Nanobody variants against an elongation factor Tu-type domain

The target is an elongation factor Tu-type domain-containing protein, possibly a single domain of it.

Target sequence: MVRILGRKRHKGEIIASRYPVGKFRVEKVLKVAFREVLVGEVLEGIIYPGYKLKGSSVGVIRAIEREHRKVDFAVAGDKVAIMMESPTKAEEGQILEVYQS

Starting nanobody: QVQLQESGGGLVQAGGSLRLSCAASGRTFSTLAMGWYRQAPGKEREFVATIFVDGGTKYADSVKGRFTISRDNAKNTVYLQMNSLKPEDTAVYYCAATRFDLPLVAHQEKLYDYWGQGTQVTVSS

Predicted complex (target, then binder):
């Protein structure tokens, strides 16, 4: 359920794509301004804001921080903080599949 | 695989200055973000400052303008220069390190995996 100025969303986020486009290893699960922030490493693929991470819940990526900057994408090998628009409910140590849609 | 050892704590009068050092051993120091935390008796440990790999810095509001964090990669050492000390600065000061060079979350204790044993700073009025 997502609230926007008193409105309720009926459904959670879904995965529309048939195949993942990447993998992300979660090393820390933090919060910033009440949003889930996942700290870890991109293992495979390229990730962008708007992509989805499949944890216990499907989360939508709001923003990515790398090397002191908000960035437009991250690639395999990058150590990043990922701010989630919707939570994944991931646990530390999990490898999450990344989906474009 | 990183060991941290603080030094330079002690007793100082209000208005005085003190410089803390933190020597790091183990993996490559130059790839770590380094920070200082402090814990006063009966209080939670709180963020003081972080210095990032590129030398950029972040400070808690309560210490801005009075404390300066710096690093010397050749000596694998991070420093905290504390000026204009107040009784409220009395605490055990801890050095901490993380391999996640990320300002967005640098104030969060959970980011730091490596910790020293602490050094006592006491500021008398």
């Amino acid at each position: 359920m997502v609230r926007i100025l008193g409105r309720k969303r009926h459904k959670g986020e879904i995965i529309a794509s048939r195949y993942p486009v990447g993998k992300f290893r979660v090393e820390k699960v933090l919060k910033v301004a009440f949003r889930e922030v996942l700290v870890g490493e991109v293992l495979e693929g390229i990730i962008y804001p708007g992509y989805k991470l499949k944890g216990s819940s499907v989360g939508v990526i709001r923003a990515i921080e790398r090397e002191h900057r908000k960035v437009d994408f991250a690639v395999a090998g990058d150590k990043v903080a990922i701010m989630m628009e919707s939570p994944t409910k991931a646990e530390e140590g999990q490898i999450l599949e990344v989906y474009q849609s | 695989q990183v060991q941290l050892q603080e030094s330079g704590g002690g007793l100082v009068q209000a208005g005085g200055s003190l410089r803390l050092s933190c020597a790091a051993s183990g993996r490559t120091f130059s790839t770590l973000a380094m920070g200082w935390y402090r814990q006063a008796p009966g209080k939670e440990r709180e963020f003081v400052a972080t210095i990032f790999v590129d030398g950029g810095t972040k400070y808690a509001d309560s210490v801005k303008g009075r404390f300066t964090i710096s690093r010397d990669n050749a000596k694998n050492t991070v420093y905290l220069q504390m000026n204009s000390l107040k009784p409220e600065d009395t605490a055990v000061y801890y050095c901490a390190a993380t391999r996640f060079d990320l300002p967005l979350v640098a104030h969060q204790e959970k980011l730091y995996d490596y910790w020293g044993q602490g050094t006592q700073v006491t500021v008398s009025s």

The site lies mostly on β-strands, where the target's nonpolar Leu30, Val32, Val37, Val39, Val80, Ala81 and Met83 mix with charged Glu27, Lys28, Glu65 and Lys79. Target loops add Glu67, His68, Arg69 and Glu92. The nanobody meets this surface mainly through CDR3, with some contact from CDR2. Numbering is sequential along each chain and follows no antibody scheme.

All structures, and every verdict on whether a change helps, hurts or leaves binding alone, are computed rather than measured. Each variant is built on and compared with the reference, the best design so far.

1. D54S + K110Y underperforms the starting design in silico. Originally, CDR2 Asp54 rests against target His68, while CDR3 Lys110 forms a salt bridge with target Glu92, touches Leu30 and hydrogen-bonds to Lys28 and Val29. The variant has no reliable pose. Losing the salt bridge may matter, but neither change is isolated.

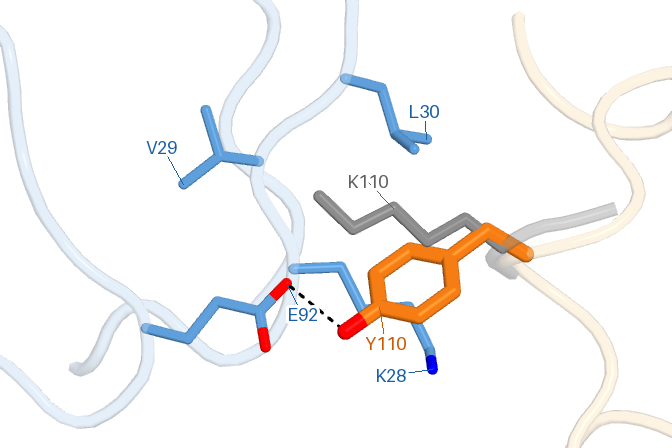
K110Y beside target Lys28, Val29, Leu30 and Glu92, with the old side chain gray, the new one orange and target residues blue. Each close-up shows one of several predicted models, with close polar atoms joined by dashes; a bond that most other predictions lack is treated as absent in the text.

2. T31R + D54R + R99K is predicted to stabilize the complex and becomes the reference. Binder position 54 trades packing on target His68 for a salt bridge with Glu67. In CDR3, Lys99 keeps the salt bridge to target Glu27 and packs against Lys79, where arginine brought like charges close. Better charge matching may explain the gain. CDR1 position 31 makes no lasting contact before or after.

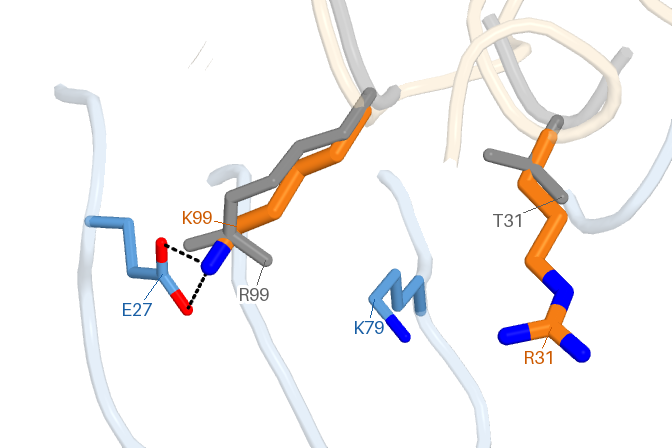
R99K and T31R, shown with target Glu27 and Lys79.

3. F100V is predicted to be strongly deleterious. The ring of CDR3 Phe100 spreads over target Glu27, Lys28, Val39, Gly40 and Lys79, whereas the valine variant cannot be placed with confidence. A short, branched side chain probably cannot span this patch.

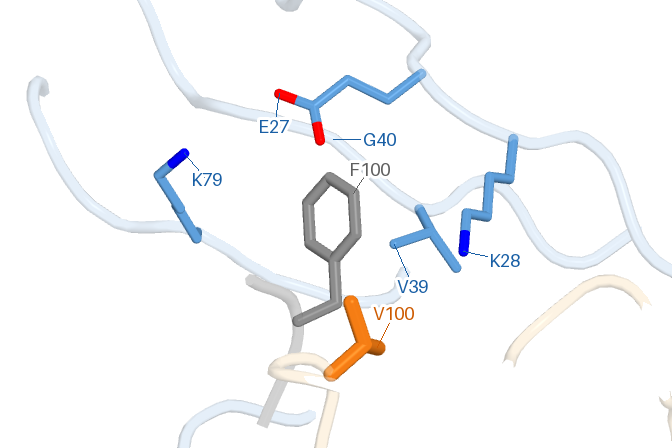
F100V among target Glu27, Lys28, Val39, Gly40 and Lys79.

4. With P103Y + Q108Y, the modelled interface improves, and both CDR3 changes are kept. Tyr103 touches target His68 as proline did and adds a backbone hydrogen bond to Glu65, plausibly through the amide hydrogen that proline lacks. Tyr108 preserves glutamine's contacts with target Leu30 and the Lys31 backbone and also reaches Val32, which binder Leu104 releases. Either change could account for the gain.

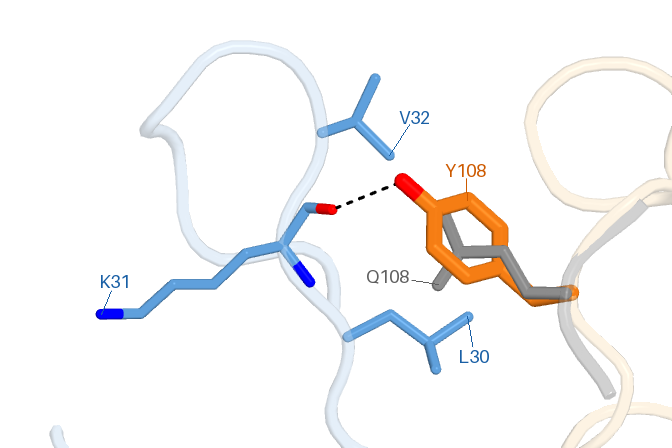
Q108Y next to target Leu30, Lys31 and Val32.

5. K99Q + K110Y is less likely to bind, by the model. Binder Gln99 hydrogen-bonds to target Lys79 but gives up the Glu27 salt bridge. Binder Tyr110 still lies on target Leu30, but loses the bond to Val29 and replaces the Glu92 salt bridge with a hydrogen bond and packing. Neutral groups seem a poor substitute for one or both charge pairs.

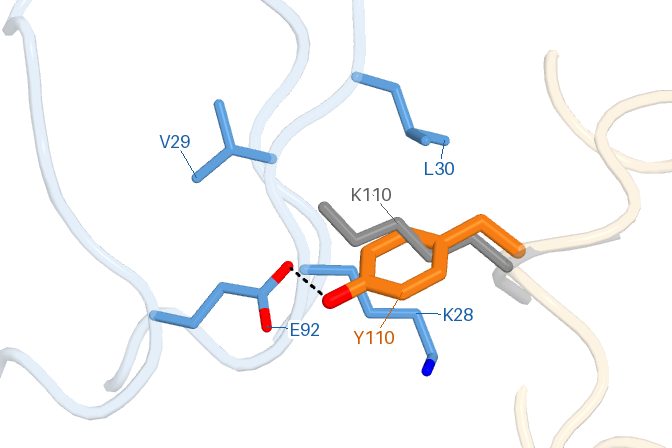
K110Y with target Lys28, Val29, Leu30 and Glu92.

6. L111D is predicted to destabilize the complex severely. CDR3 Leu111 covers target Val39 in the reference, and no dependable pose emerges with aspartate. The likely cost is stripping water from a charge to set it against a nonpolar side chain.

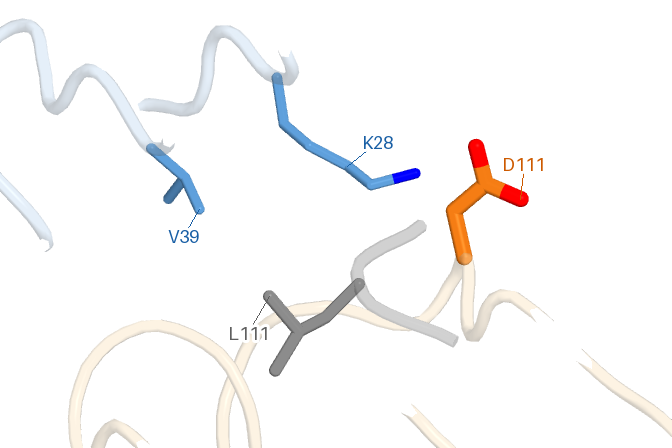
L111D laid onto the reference pose, near target Lys28 and Val39.

7. Y103A outperforms the reference in silico and replaces it. Binder Ala103 retains both the backbone hydrogen bond to target Glu65 and the contact with His68, while neighbouring Leu104 picks up target Val37. The ring appears dispensable, suggesting that the main chain does much of the work here.

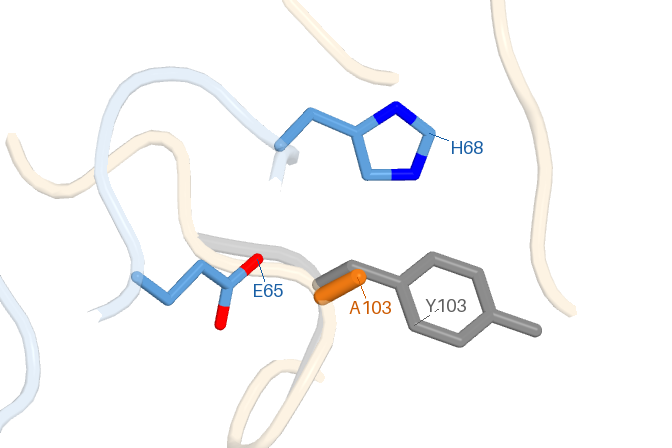
Y103A beside target Glu65 and His68.

8. F52Y + L102F + L111V is predicted to be deleterious. CDR2 Tyr52 meets target His68 as phenylalanine did. CDR3 Phe102 adds target Lys79 to leucine's contacts with Val39, Glu65, Val80 and Ala81, while binder position 111 shifts from target Val39 to Leu30. Binder Lys99 and Phe100 both lose target Lys79, so the larger residue at 102 may crowd them, though the changes cannot be separated.

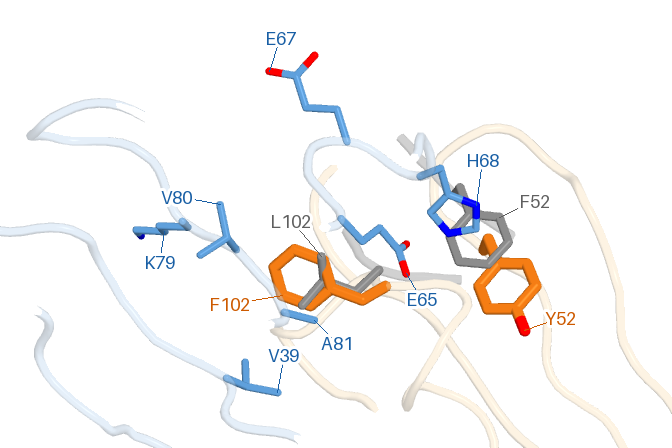
L102F and F52Y with target Val39, Glu65, His68, Lys79, Val80 and Ala81.

9. Under G56Y + L102N, the modelled interface deteriorates sharply. CDR2 Tyr56 leans on target His68, which glycine only grazed. Binder Asn102 hydrogen-bonds to target Glu65 and keeps Ala81, but loses Val39 and Val80. A polar amide on this largely hydrophobic patch is the likelier culprit.

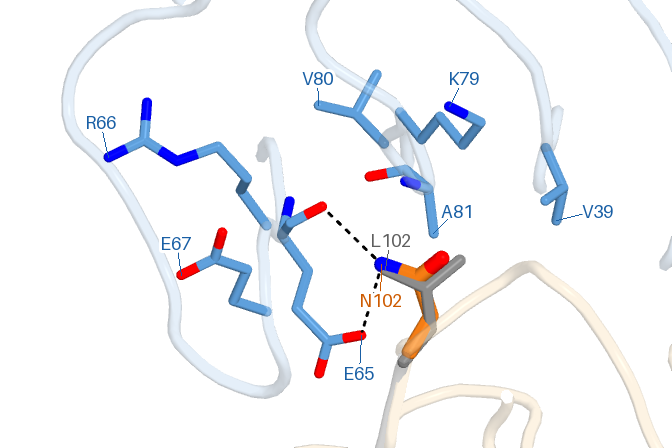
L102N among target Val39, Glu65, Val80 and Ala81.

10. F100Y + D101G + L104T underperforms in silico. Binder Tyr100 keeps most of the ring's contacts and hydrogen-bonds to target Glu27, and binder Gly101 preserves the main-chain bond with target His68. Binder Thr104 gains a hydrogen bond to target Glu65 but loses leucine's packing against Val37 and Met83. That nonpolar contact may be worth more than the new polar bonds.

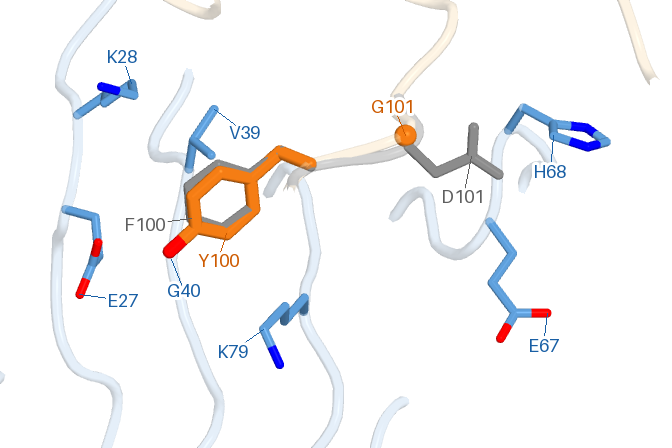
F100Y and D101G with target Glu27, Val39, Gly40, His68 and Lys79.

11. R54D + A103I is predicted to be beneficial and is carried forward. Restoring binder Asp54 swaps the salt bridge with target Glu67 for one with Arg69, and adds packing and a hydrogen bond to His68. Binder Ile103 makes the same contacts as alanine, and Asp101 gains a hydrogen bond to target His68. A better fit to this target loop is a plausible cause, although isoleucine may contribute.

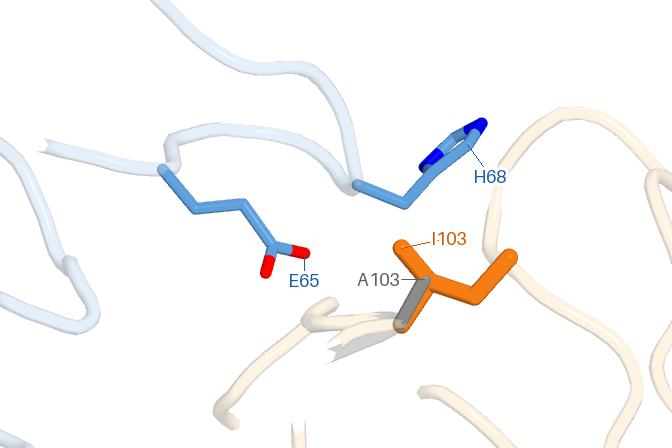
A103I next to target Glu65 and His68.

12. F100G + Y108R is far less likely to bind, by the model. Binder Gly100 holds none of the ring's contacts, and adjacent Lys99 loses target Glu27 and Lys79. Binder Arg108 still bonds to the backbone of target Lys31 but no longer covers Leu30 or Val32. Variant 3 suggests that removing Phe100 could be enough to explain the drop.

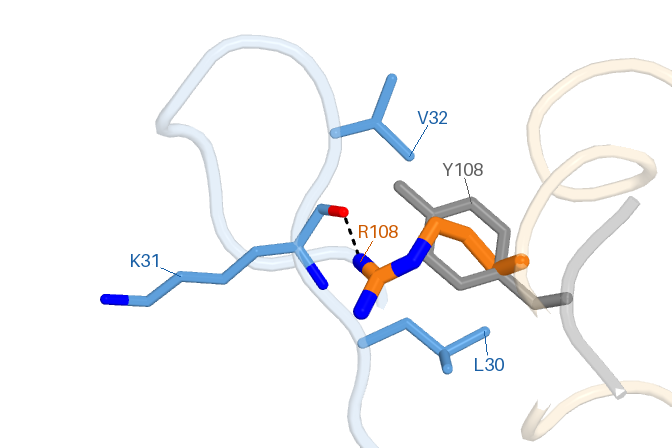
Y108R beside target Leu30, Lys31 and Val32.

13. D101E + L111A is predicted to destabilize the complex greatly. Binder Glu101 keeps main-chain bonding to the target loop but lacks aspartate's additional hydrogen bond to His68. Binder Ala111 leaves target Val39 and only brushes Lys28, and binder Tyr108 loses its bond to target Lys31. Uncovering Val39 may be the main cost, as every replacement of Leu111 so far accompanies a decline.

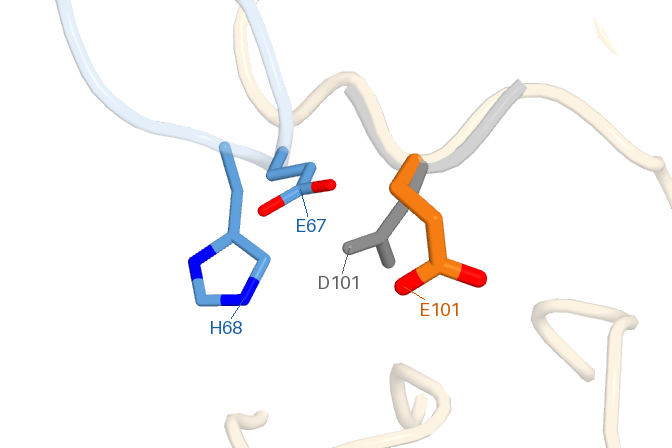
D101E with target Glu67 and His68.

14. K99Y + D101Y underperforms by a wide margin in silico. In the reference, binder Lys99 pairs with target Glu27, and binder Asp101 engages target Glu67 and His68. Two bulky rings flanking Phe100 may disrupt this arrangement, but without a trustworthy pose the cause is uncertain.

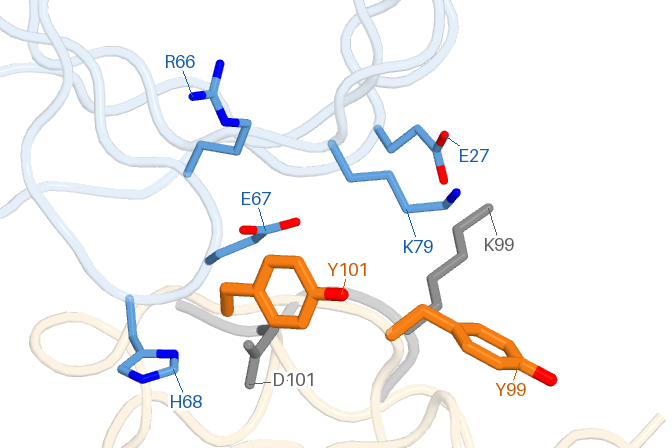
D101Y and K99Y laid onto the reference pose, near target Glu27, Glu67, His68 and Lys79.

15. L102Y is predicted to be highly deleterious. Binder Tyr102 keeps leucine's contacts and adds hydrogen bonds to the backbone of target Lys79 and Val80. However, binder Lys99 loses target Glu27 and Lys79, and binder Phe100 loses target Gly40. As in variant 8, a ring here seems to gain contacts at its neighbours' expense.

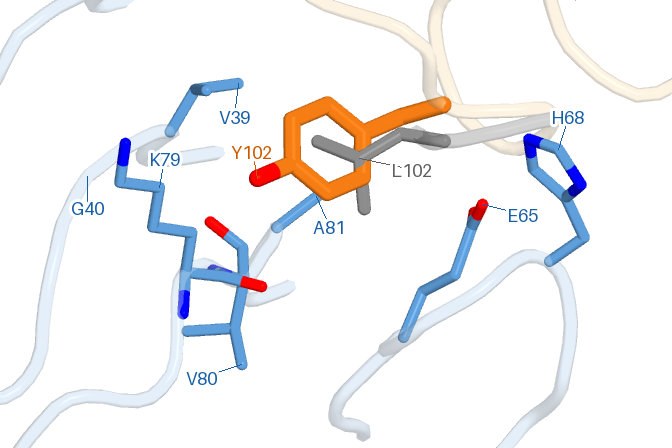
L102Y among target Val39, Glu65, Lys79, Val80 and Ala81.

16. L104M is predicted to be roughly neutral, so the reference stands. Like leucine, binder Met104 touches target Val37 and Met83 and bonds to Glu65 through its backbone. Extra packing against target Val32 and Glu65 brings no clear gain, suggesting that either nonpolar side chain suffices.

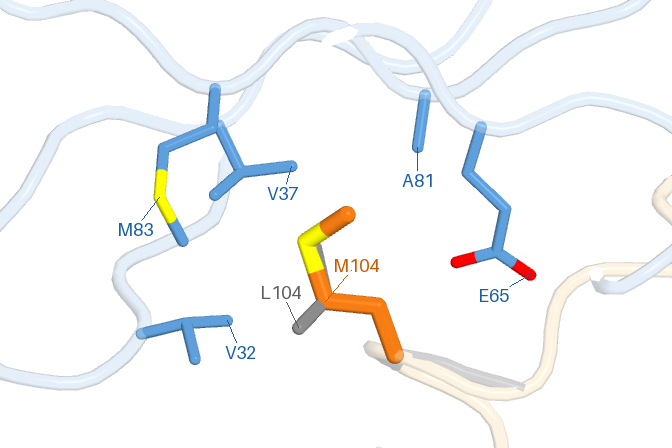
L104M with target Val32, Val37, Glu65, Ala81 and Met83.

The best design overall is variant 11, which differs from the start by T31R + R99K + P103I + Q108Y. Its interface is modelled with confidence, and it is predicted to be far more likely to bind than the starting nanobody.

Final sequence: QVQLQESGGGLVQAGGSLRLSCAASGRTFSRLAMGWYRQAPGKEREFVATIFVDGGTKYADSVKGRFTISRDNAKNTVYLQMNSLKPEDTAVYYCAATKFDLILVAHYEKLYDYWGQGTQVTVSS

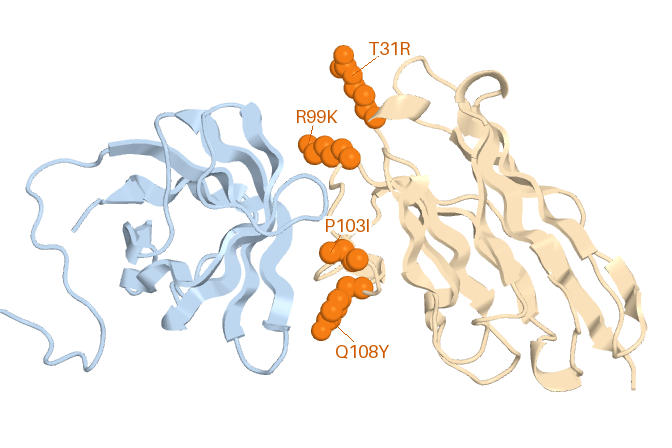
The whole final complex, with the target pale blue, the binder pale orange and side chains that differ from the start as orange spheres.

Against this target, the predictions favor a hydrophobic CDR3 core around target Val39: an aromatic ring at binder position 100 and leucines at 102 and 111. Leucine or methionine at 104 covers target Val37 and Met83, and tyrosine at 108 suits target Leu30 and Val32. Position 103 accepts varied side chains and appears to benefit from a backbone that can bond to target Glu65.

Around that core, the favored designs match charges. Binder Lys99 and Lys110 face target Glu27 and Glu92, while binder Asp54 and Asp113 face target Arg69 and Lys28. Binder Phe52 and Asp101 engage target His68. Support for these outer positions comes from contacts and combined changes, so it is less direct.

The predictions argue against small residues at 100, aromatic or polar residues at 102, shorter or charged residues at 111, and removing the positive charges at 99 and 110. Added hydrogen bonds do not appear to repay the loss of core packing or salt bridges.